Student: Which surface does this minibinder cover? The target is a transcription regulator TrmB N-terminal domain-containing protein.

Target sequence: MELGDLELAVLRALRSLGEASPGEIHRQVRRSRDVAYTSVTTTLYRLVDKGLVAVRRESSKRIRYRVREGAAYRKALEGMVGRLVDTFGGAAVSNLLPEGAGLGSGDRADLDRRIAERRKRERGHG

Starting binder: SRAEVLFETSRELSKHAELELPPAEAERHQRALREAMRELRAARGKDARRAILHALRVVLTTIMAVLKQIREEAEASGEDIN

The two are predicted to dock like this:
């Protein structure tokens, strides 16, 4: 999963603001980027659909957003590793990973399985 | 190419480091990425292979640091991290 430039700008604004309304987010993004309000709201919807942002409705007219922690961001980083494996080979990537890196022992084994499965699928057809 | 994948991954990864890591730690990793990419961009011949492996090591180190931070924050908040 790749983040577009506007998606990153919105996420950074949210992390700086914490929980915020679309208007607050738009004003924060405008400090560094000339974008329309509707571009920000469309981006927020997209980020919610991707599971990267949570929405909380205080009332029919008060909608708040915040950055959702956890698995979706982890999946993005794991996707980067997968692309590196595709490019450099599983042995090269595995040998260069730091010991005790933030993946547990089960995570290391799971990563190795994912690397092997990805290589098998890609060798199957062009 | 191998170099192009490293350049693209480095750009994407720098965004995640800025988003997830404490500011000082993010800056250290972002600096290491920039230096590795500069060396990779300039390298030729046998130096290119060494620069590629160095850049790959820096990229993987940064990925693992970001994943560690995500895990630590999820555990501190009590959130599910699967």
């Amino acid at each position: 999963m790749e983040l577009g430039d506007l998606e990153l700008a919105v996420l950074r604004a949210l992390r700086s603001l914490g929980e915020a309304s679309p208007g607050e987010i738009h004003r924060q993004v405008r400090r560094s980027r000339d974008v329309a309000y509707t571009s920000v709201t469309t981006t927020l919807y997209r980020l919610v659909d991707k599971g990267l942002v949570a929405v909380r409705r205080e009332s029919s007219k008060r909608i708040r957003y915040r950055v959702r922690e956890g698995a979706a961001y982890r999946k993005a980083l794991e996707g980067m590793v997968g692309r590196l494996v595709d490019t450099f080979g599983g042995a090269a990537v595995s040998n260069l990973l730091p010991e005790g890196a933030g993946l547990g022992s089960g995570d290391r084994a799971d990563l190795d399985r994912r690397i092997a499965e990805r290589r098998k699928r890609e060798r199957g057809h062009g | 190419s191998r170099a192009e994948v490293l350049f693209e991954t480095s750009r994407e990864l720098s965004k995640h480091a800025e988003l997830e890591l404490p500011p000082a730690e993010a800056e250290r990793h972002q600096r290491a990425l920039r230096e590795a990419m500069r060396e990779l961009r300039a390298a030729r011949g046998k130096d290119a292979r060494r620069a590629i492996l160095h850049a790959l090591r820096v990229v993987l180190t940064t990925i693992m640091a970001v994943l560690k931070q995500i895990r630590e924050e999820a555990e501190a908040s009590g959130e599910d991290i699967n």

Tutor: Binder helices 1 and 3 cover a mostly helical, hydrophobic surface around target L77, M80, L84, F88 and L96, bordered by charged residues. Every structure and outcome here is computed, and none is measured.

Student: Each round alters the parent sequence, the best design so far. What happens with E18M and L56F?

Tutor: Binder E18 forms a salt bridge with target R12, and L56 rests against target L84, F88 and L96. The variant scores far below the start. The binder shifts, its M18 has no stable partner, and F56 meets target M80 and L84. The lost charge pair, the bulkier ring or both could be responsible.

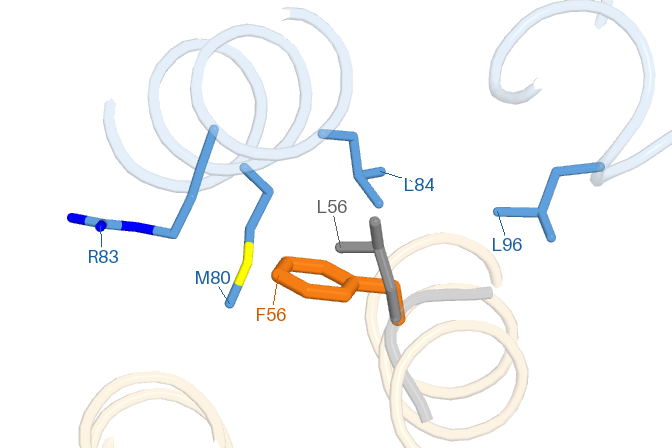
L56F near target M80, L84 and L96, with the old binder overlaid on the new pose (old side chain gray, new orange, target residues blue). These views use one predicted model apiece and draw its polar contacts as dashes; the description keeps to bonds found in a majority of the models.

Student: And L13F, L56M and I81L together?

Tutor: Binder L13 touches target M80, L56 occupies that hydrophobic patch, and I81, in the tail, grazes target R74. This scores below the parent sequence. F13 keeps target M80, M56 trades target L84 for A92, and L81 makes no lasting contact. Binder K15 also loses its salt bridge, so the cause is hard to assign.

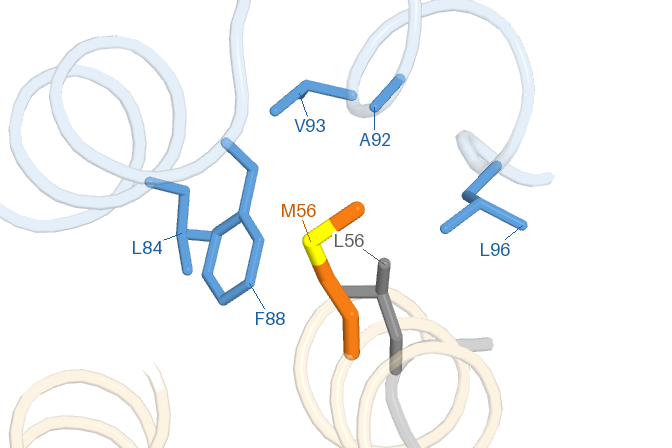
L56M among target L84, F88, A92 and L96.

Student: What about K15R in helix 1?

Tutor: The lysine pairs with target D5 and touches L8. The two versions score about level. Arginine keeps both contacts and adds target L3, which binder H16 loses. Either positive side chain seems to serve, and K15 stays.

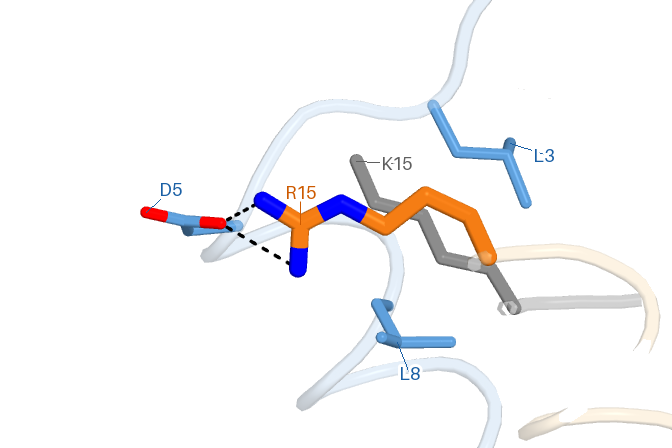
K15R beside target L3, D5 and L8.

Student: How does L67F fare in helix 3?

Tutor: The leucine lies against target R74 and L77. Replacing it makes little difference, so it stays. The ring additionally reaches target E78 and L111, but binder H16 and I63 lose target L77, perhaps cancelling the gain.

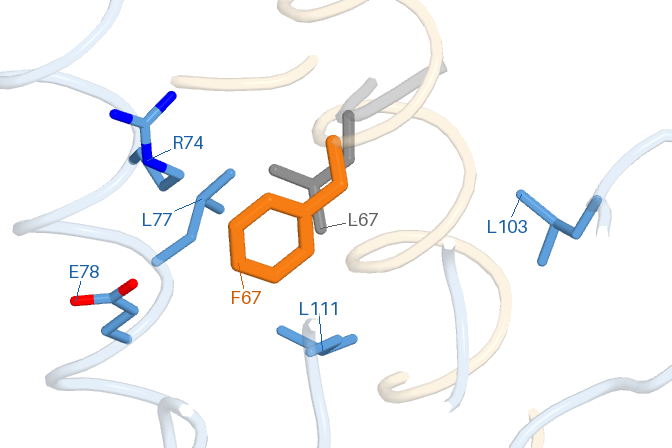
L67F with target R74, L77, E78 and L111.

Student: What do L6K, V59I and T61V do?

Tutor: Binder L6 sits against target F88, while V59 and T61 only brush target L84 and P98, respectively. The trio scores far below the parent sequence, and the binder cannot be placed reliably. A charge beside target F88 is a plausible cause, though it is not isolated.

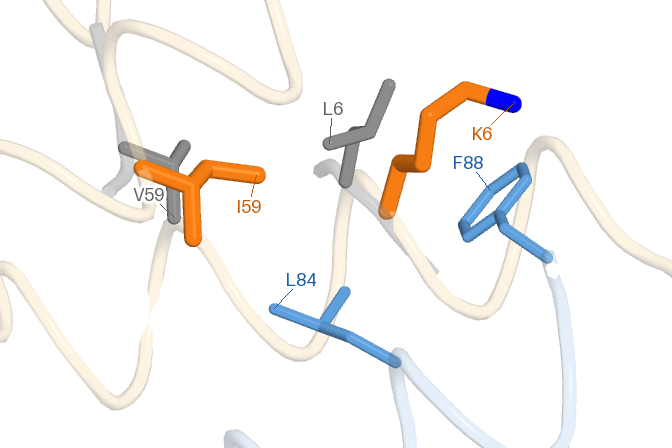
L6K and V59I near target L84 and F88.

Student: And E12N with R71W?

Tutor: Binder E12 touches target E2 and M80 and pairs with R83; binder R71 pairs with target D107. This round scores above the start and becomes the parent sequence. N12 hydrogen-bonds to the backbone of target M1 and L3, while binder E8 takes over the bridge to target R83. W71 leans on target D107 and hydrogen-bonds to it. A neutral amide may suit the target's acidic N-terminus, but either substitution could carry the gain.

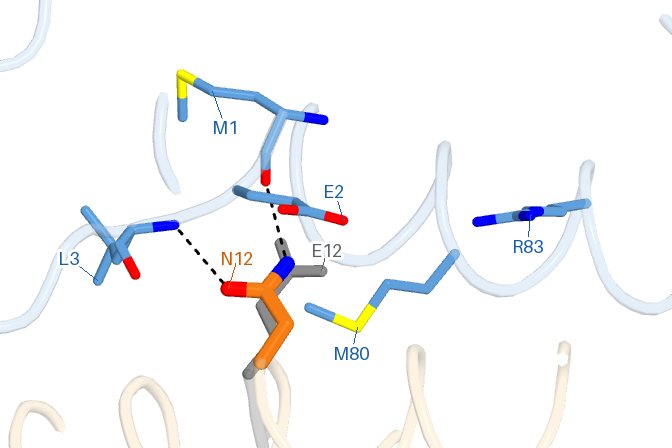
E12N with target M1, E2, L3, M80 and R83.

Student: What does D80P do in the tail?

Tutor: Binder D80 has no regular partner, and the variant scores about the same. Proline finds none either, which probably explains the tie. D80 remains.

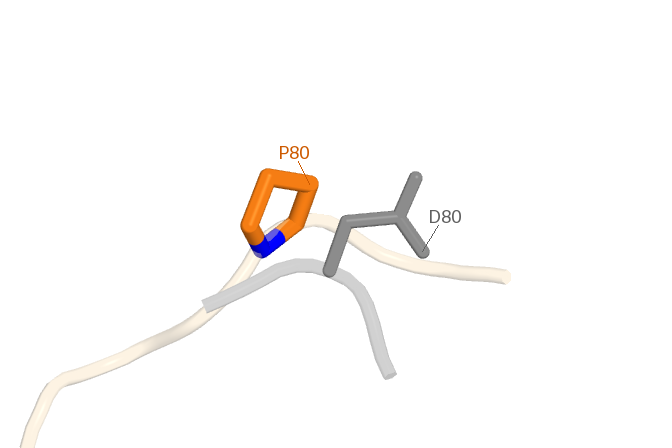
D80P, with no target residue close enough to draw.

Student: How about L13I?

Tutor: The leucine contacts target M80. Its isomer scores below it. I13 still touches that methionine, but binder L19 loses target Y73, which H16 picks up, and binder I63 loses target L77. Branching near the backbone may disturb how helix 1 sits.

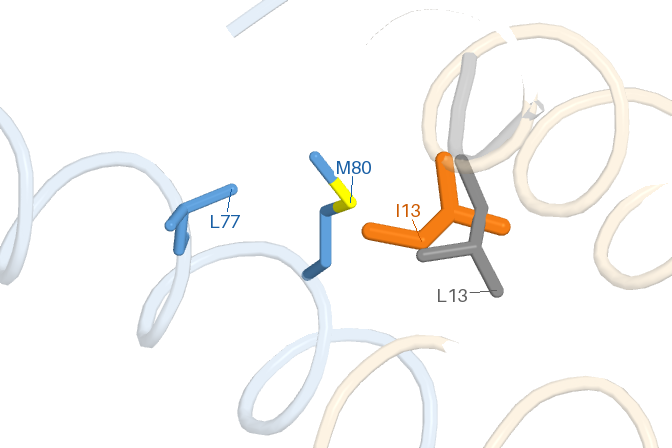
L13I beside target L77 and M80.

Student: And L56F on its own?

Tutor: L56 still nestles among target L84, F88 and L96. Phenylalanine scores far below it. The ring adds target A92 and V93, yet binder L60 loses target L84, and binder N12 loses its bond to target M1. The extra bulk probably pushes other contacts apart.

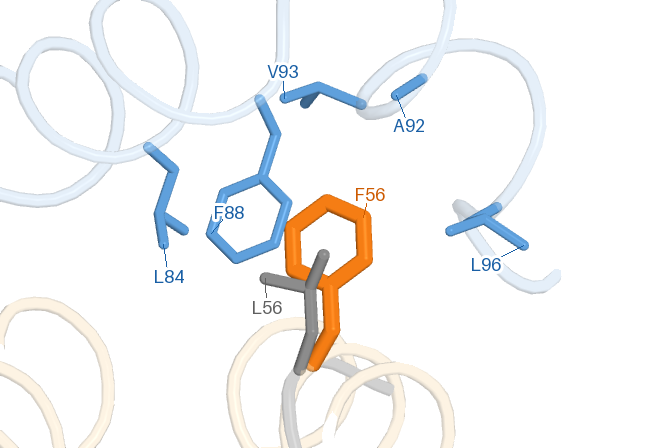
L56F among target L84, F88, A92, V93 and L96.

Student: What comes of L13Q with L53I?

Tutor: Binder L13 covers target M80, and L53 skims target L96. The pair lands far below the parent sequence, with no dependable binding arrangement. A polar amide may be a poor partner for methionine, although L53I could contribute.

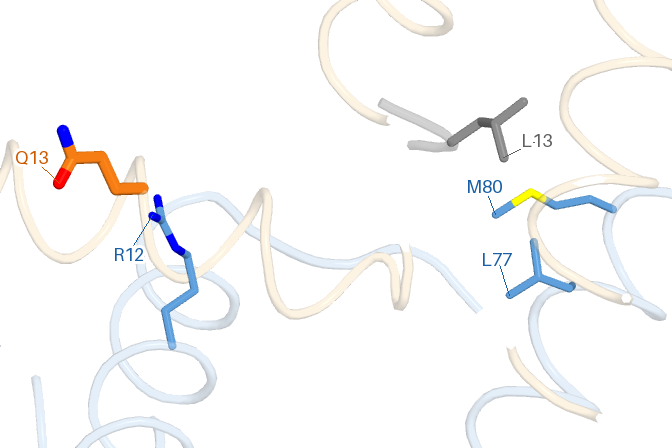
L13Q overlaid on the earlier design's pose, near target R12, L77 and M80.

Student: And R2H with L19M, at opposite ends of helix 1?

Tutor: R2 rests on target T87 and F88, and L19 on target L11, R15 and Y73. The result scores below the parent sequence. H2 gains a hydrogen bond to the backbone of target T87, and M19 shifts its packing from target R15 to L8. Binder I70 loses target R74, but the contacts offer no clear explanation.

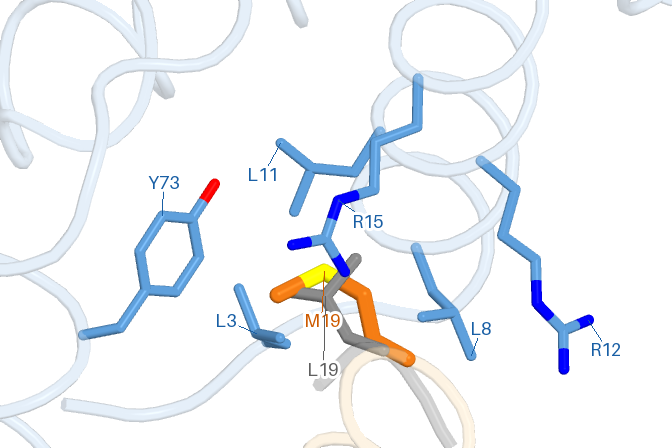
L19M with target L8, L11, R15 and Y73.

Student: What about E73N in helix 3?

Tutor: Binder E73 currently has no persistent contact. Asparagine scores above it and is carried forward. Binder N73 and S77 now both meet target E69, and binder I70 trades target G70 for L77. Removing a negative charge likely lets this helix settle beside the target's glutamate.

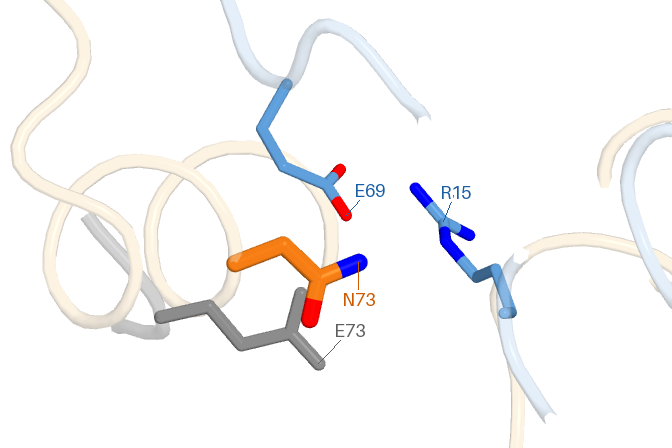
E73N near target R15 and E69.

Student: How do E79D and D80P fare together?

Tutor: In the tail, E79 pairs with target R66 and touches E69, while D80 grazes target A71. This scores far below the parent sequence. D79 keeps those contacts and adds a bond to the backbone of target E69; P80 has no stable partner. Binder I63 and I70 lose target M80 and R74, respectively. Proline was tolerated earlier, so the combination or the changed parent may matter.

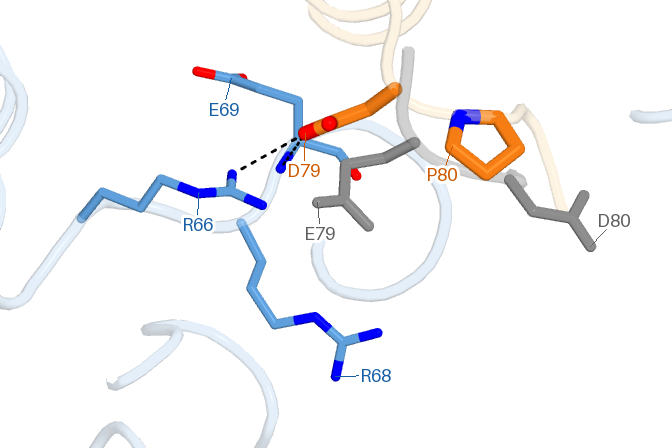
E79D and D80P near target R66, R68 and E69.

Student: And T9I, L67M and E79D?

Tutor: T9 touches target M80, L67 target R74 and L77, and E79 target R66 and E69. Together the substitutions score above the parent sequence, and all are kept. I9 spans target M80, R83 and L84, M67 holds the same partners, and D79 adds target R68 and that backbone bond. Better hydrophobic coverage by I9 is an appealing explanation, but unproven.

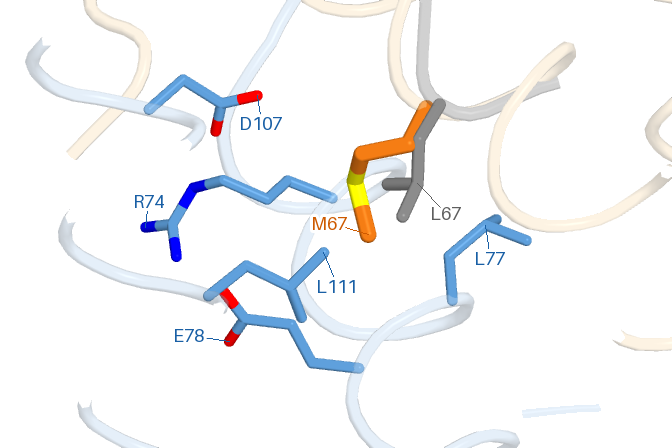
L67M with target R74, L77, E78 and L111.

Student: What happens with I9T, N73E and I81S?

Tutor: I9 has those three partners, N73 meets target E69, and I81 now lies on target G70 and R74. The variant scores far below its parent. T9 retains only target M80, E73 pairs with target R15, and S81 loses its hold. Reversing two retained substitutions and loosening the tail may all contribute.

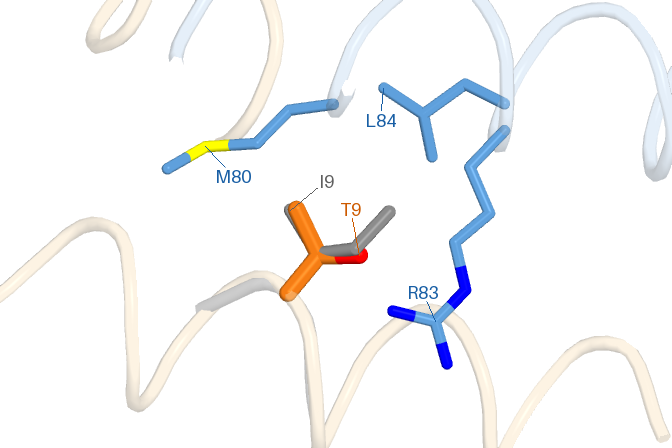
I9T beside target M80, R83 and L84.

Student: And E20R in helix 1?

Tutor: E20 forms a salt bridge with target R15 but sits near the negative target E69. Arginine scores far below it. R20 pairs with target E69 and hydrogen-bonds to target Y73 and the R68 backbone, yet faces the positive target R15. Binder R11 also loses its bridge to target E2. These costs apparently outweigh the new bonds.

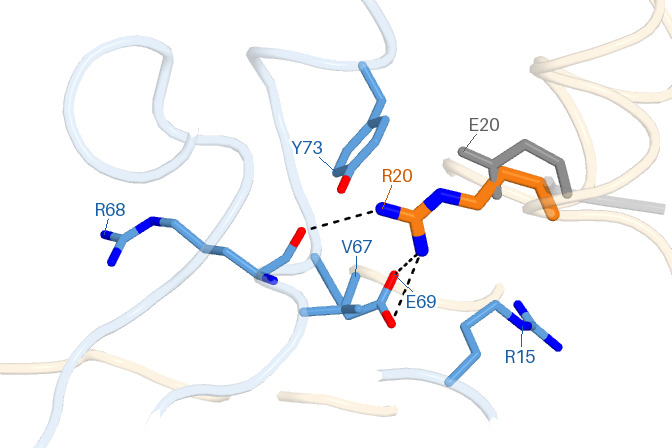
E20R with target R15, R68, E69 and Y73.

Student: Which design comes out best?

Tutor: The one carrying T9I, E12N, L67M, R71W, E73N and E79D. It scores far above the start, with a confidently predicted interface.

Its sequence: SRAEVLFEISRNLSKHAELELPPAEAERHQRALREAMRELRAARGKDARRAILHALRVVLTTIMAVMKQIWENAEASGDDIN

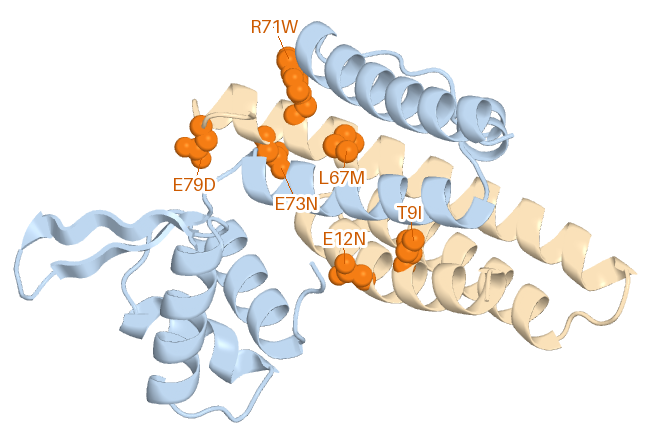
The final complex, with the target pale blue, the binder pale orange and the substituted side chains as orange spheres.

Student: So what does this target want from a binder?

Tutor: The predictions favor an aliphatic core, with binder I9, L13, L56, L60 and I63 covering the surface around target M80, L84 and L96. Leucine looks preferable at 13 and 56: avoid isoleucine at the first and especially phenylalanine at the second. Binder position 67 accepts several hydrophobic shapes, and position 6 is probably best left nonpolar.

At the rim, they favor a positive binder residue at 15 for target D5, glutamate over arginine at 20 for target R15, and neutral asparagine at 73 beside target E69. Support for binder I9, N12, M67, W71 and D79 comes only from combined substitutions. Be wary of side chains that add local contacts while displacing others across the interface.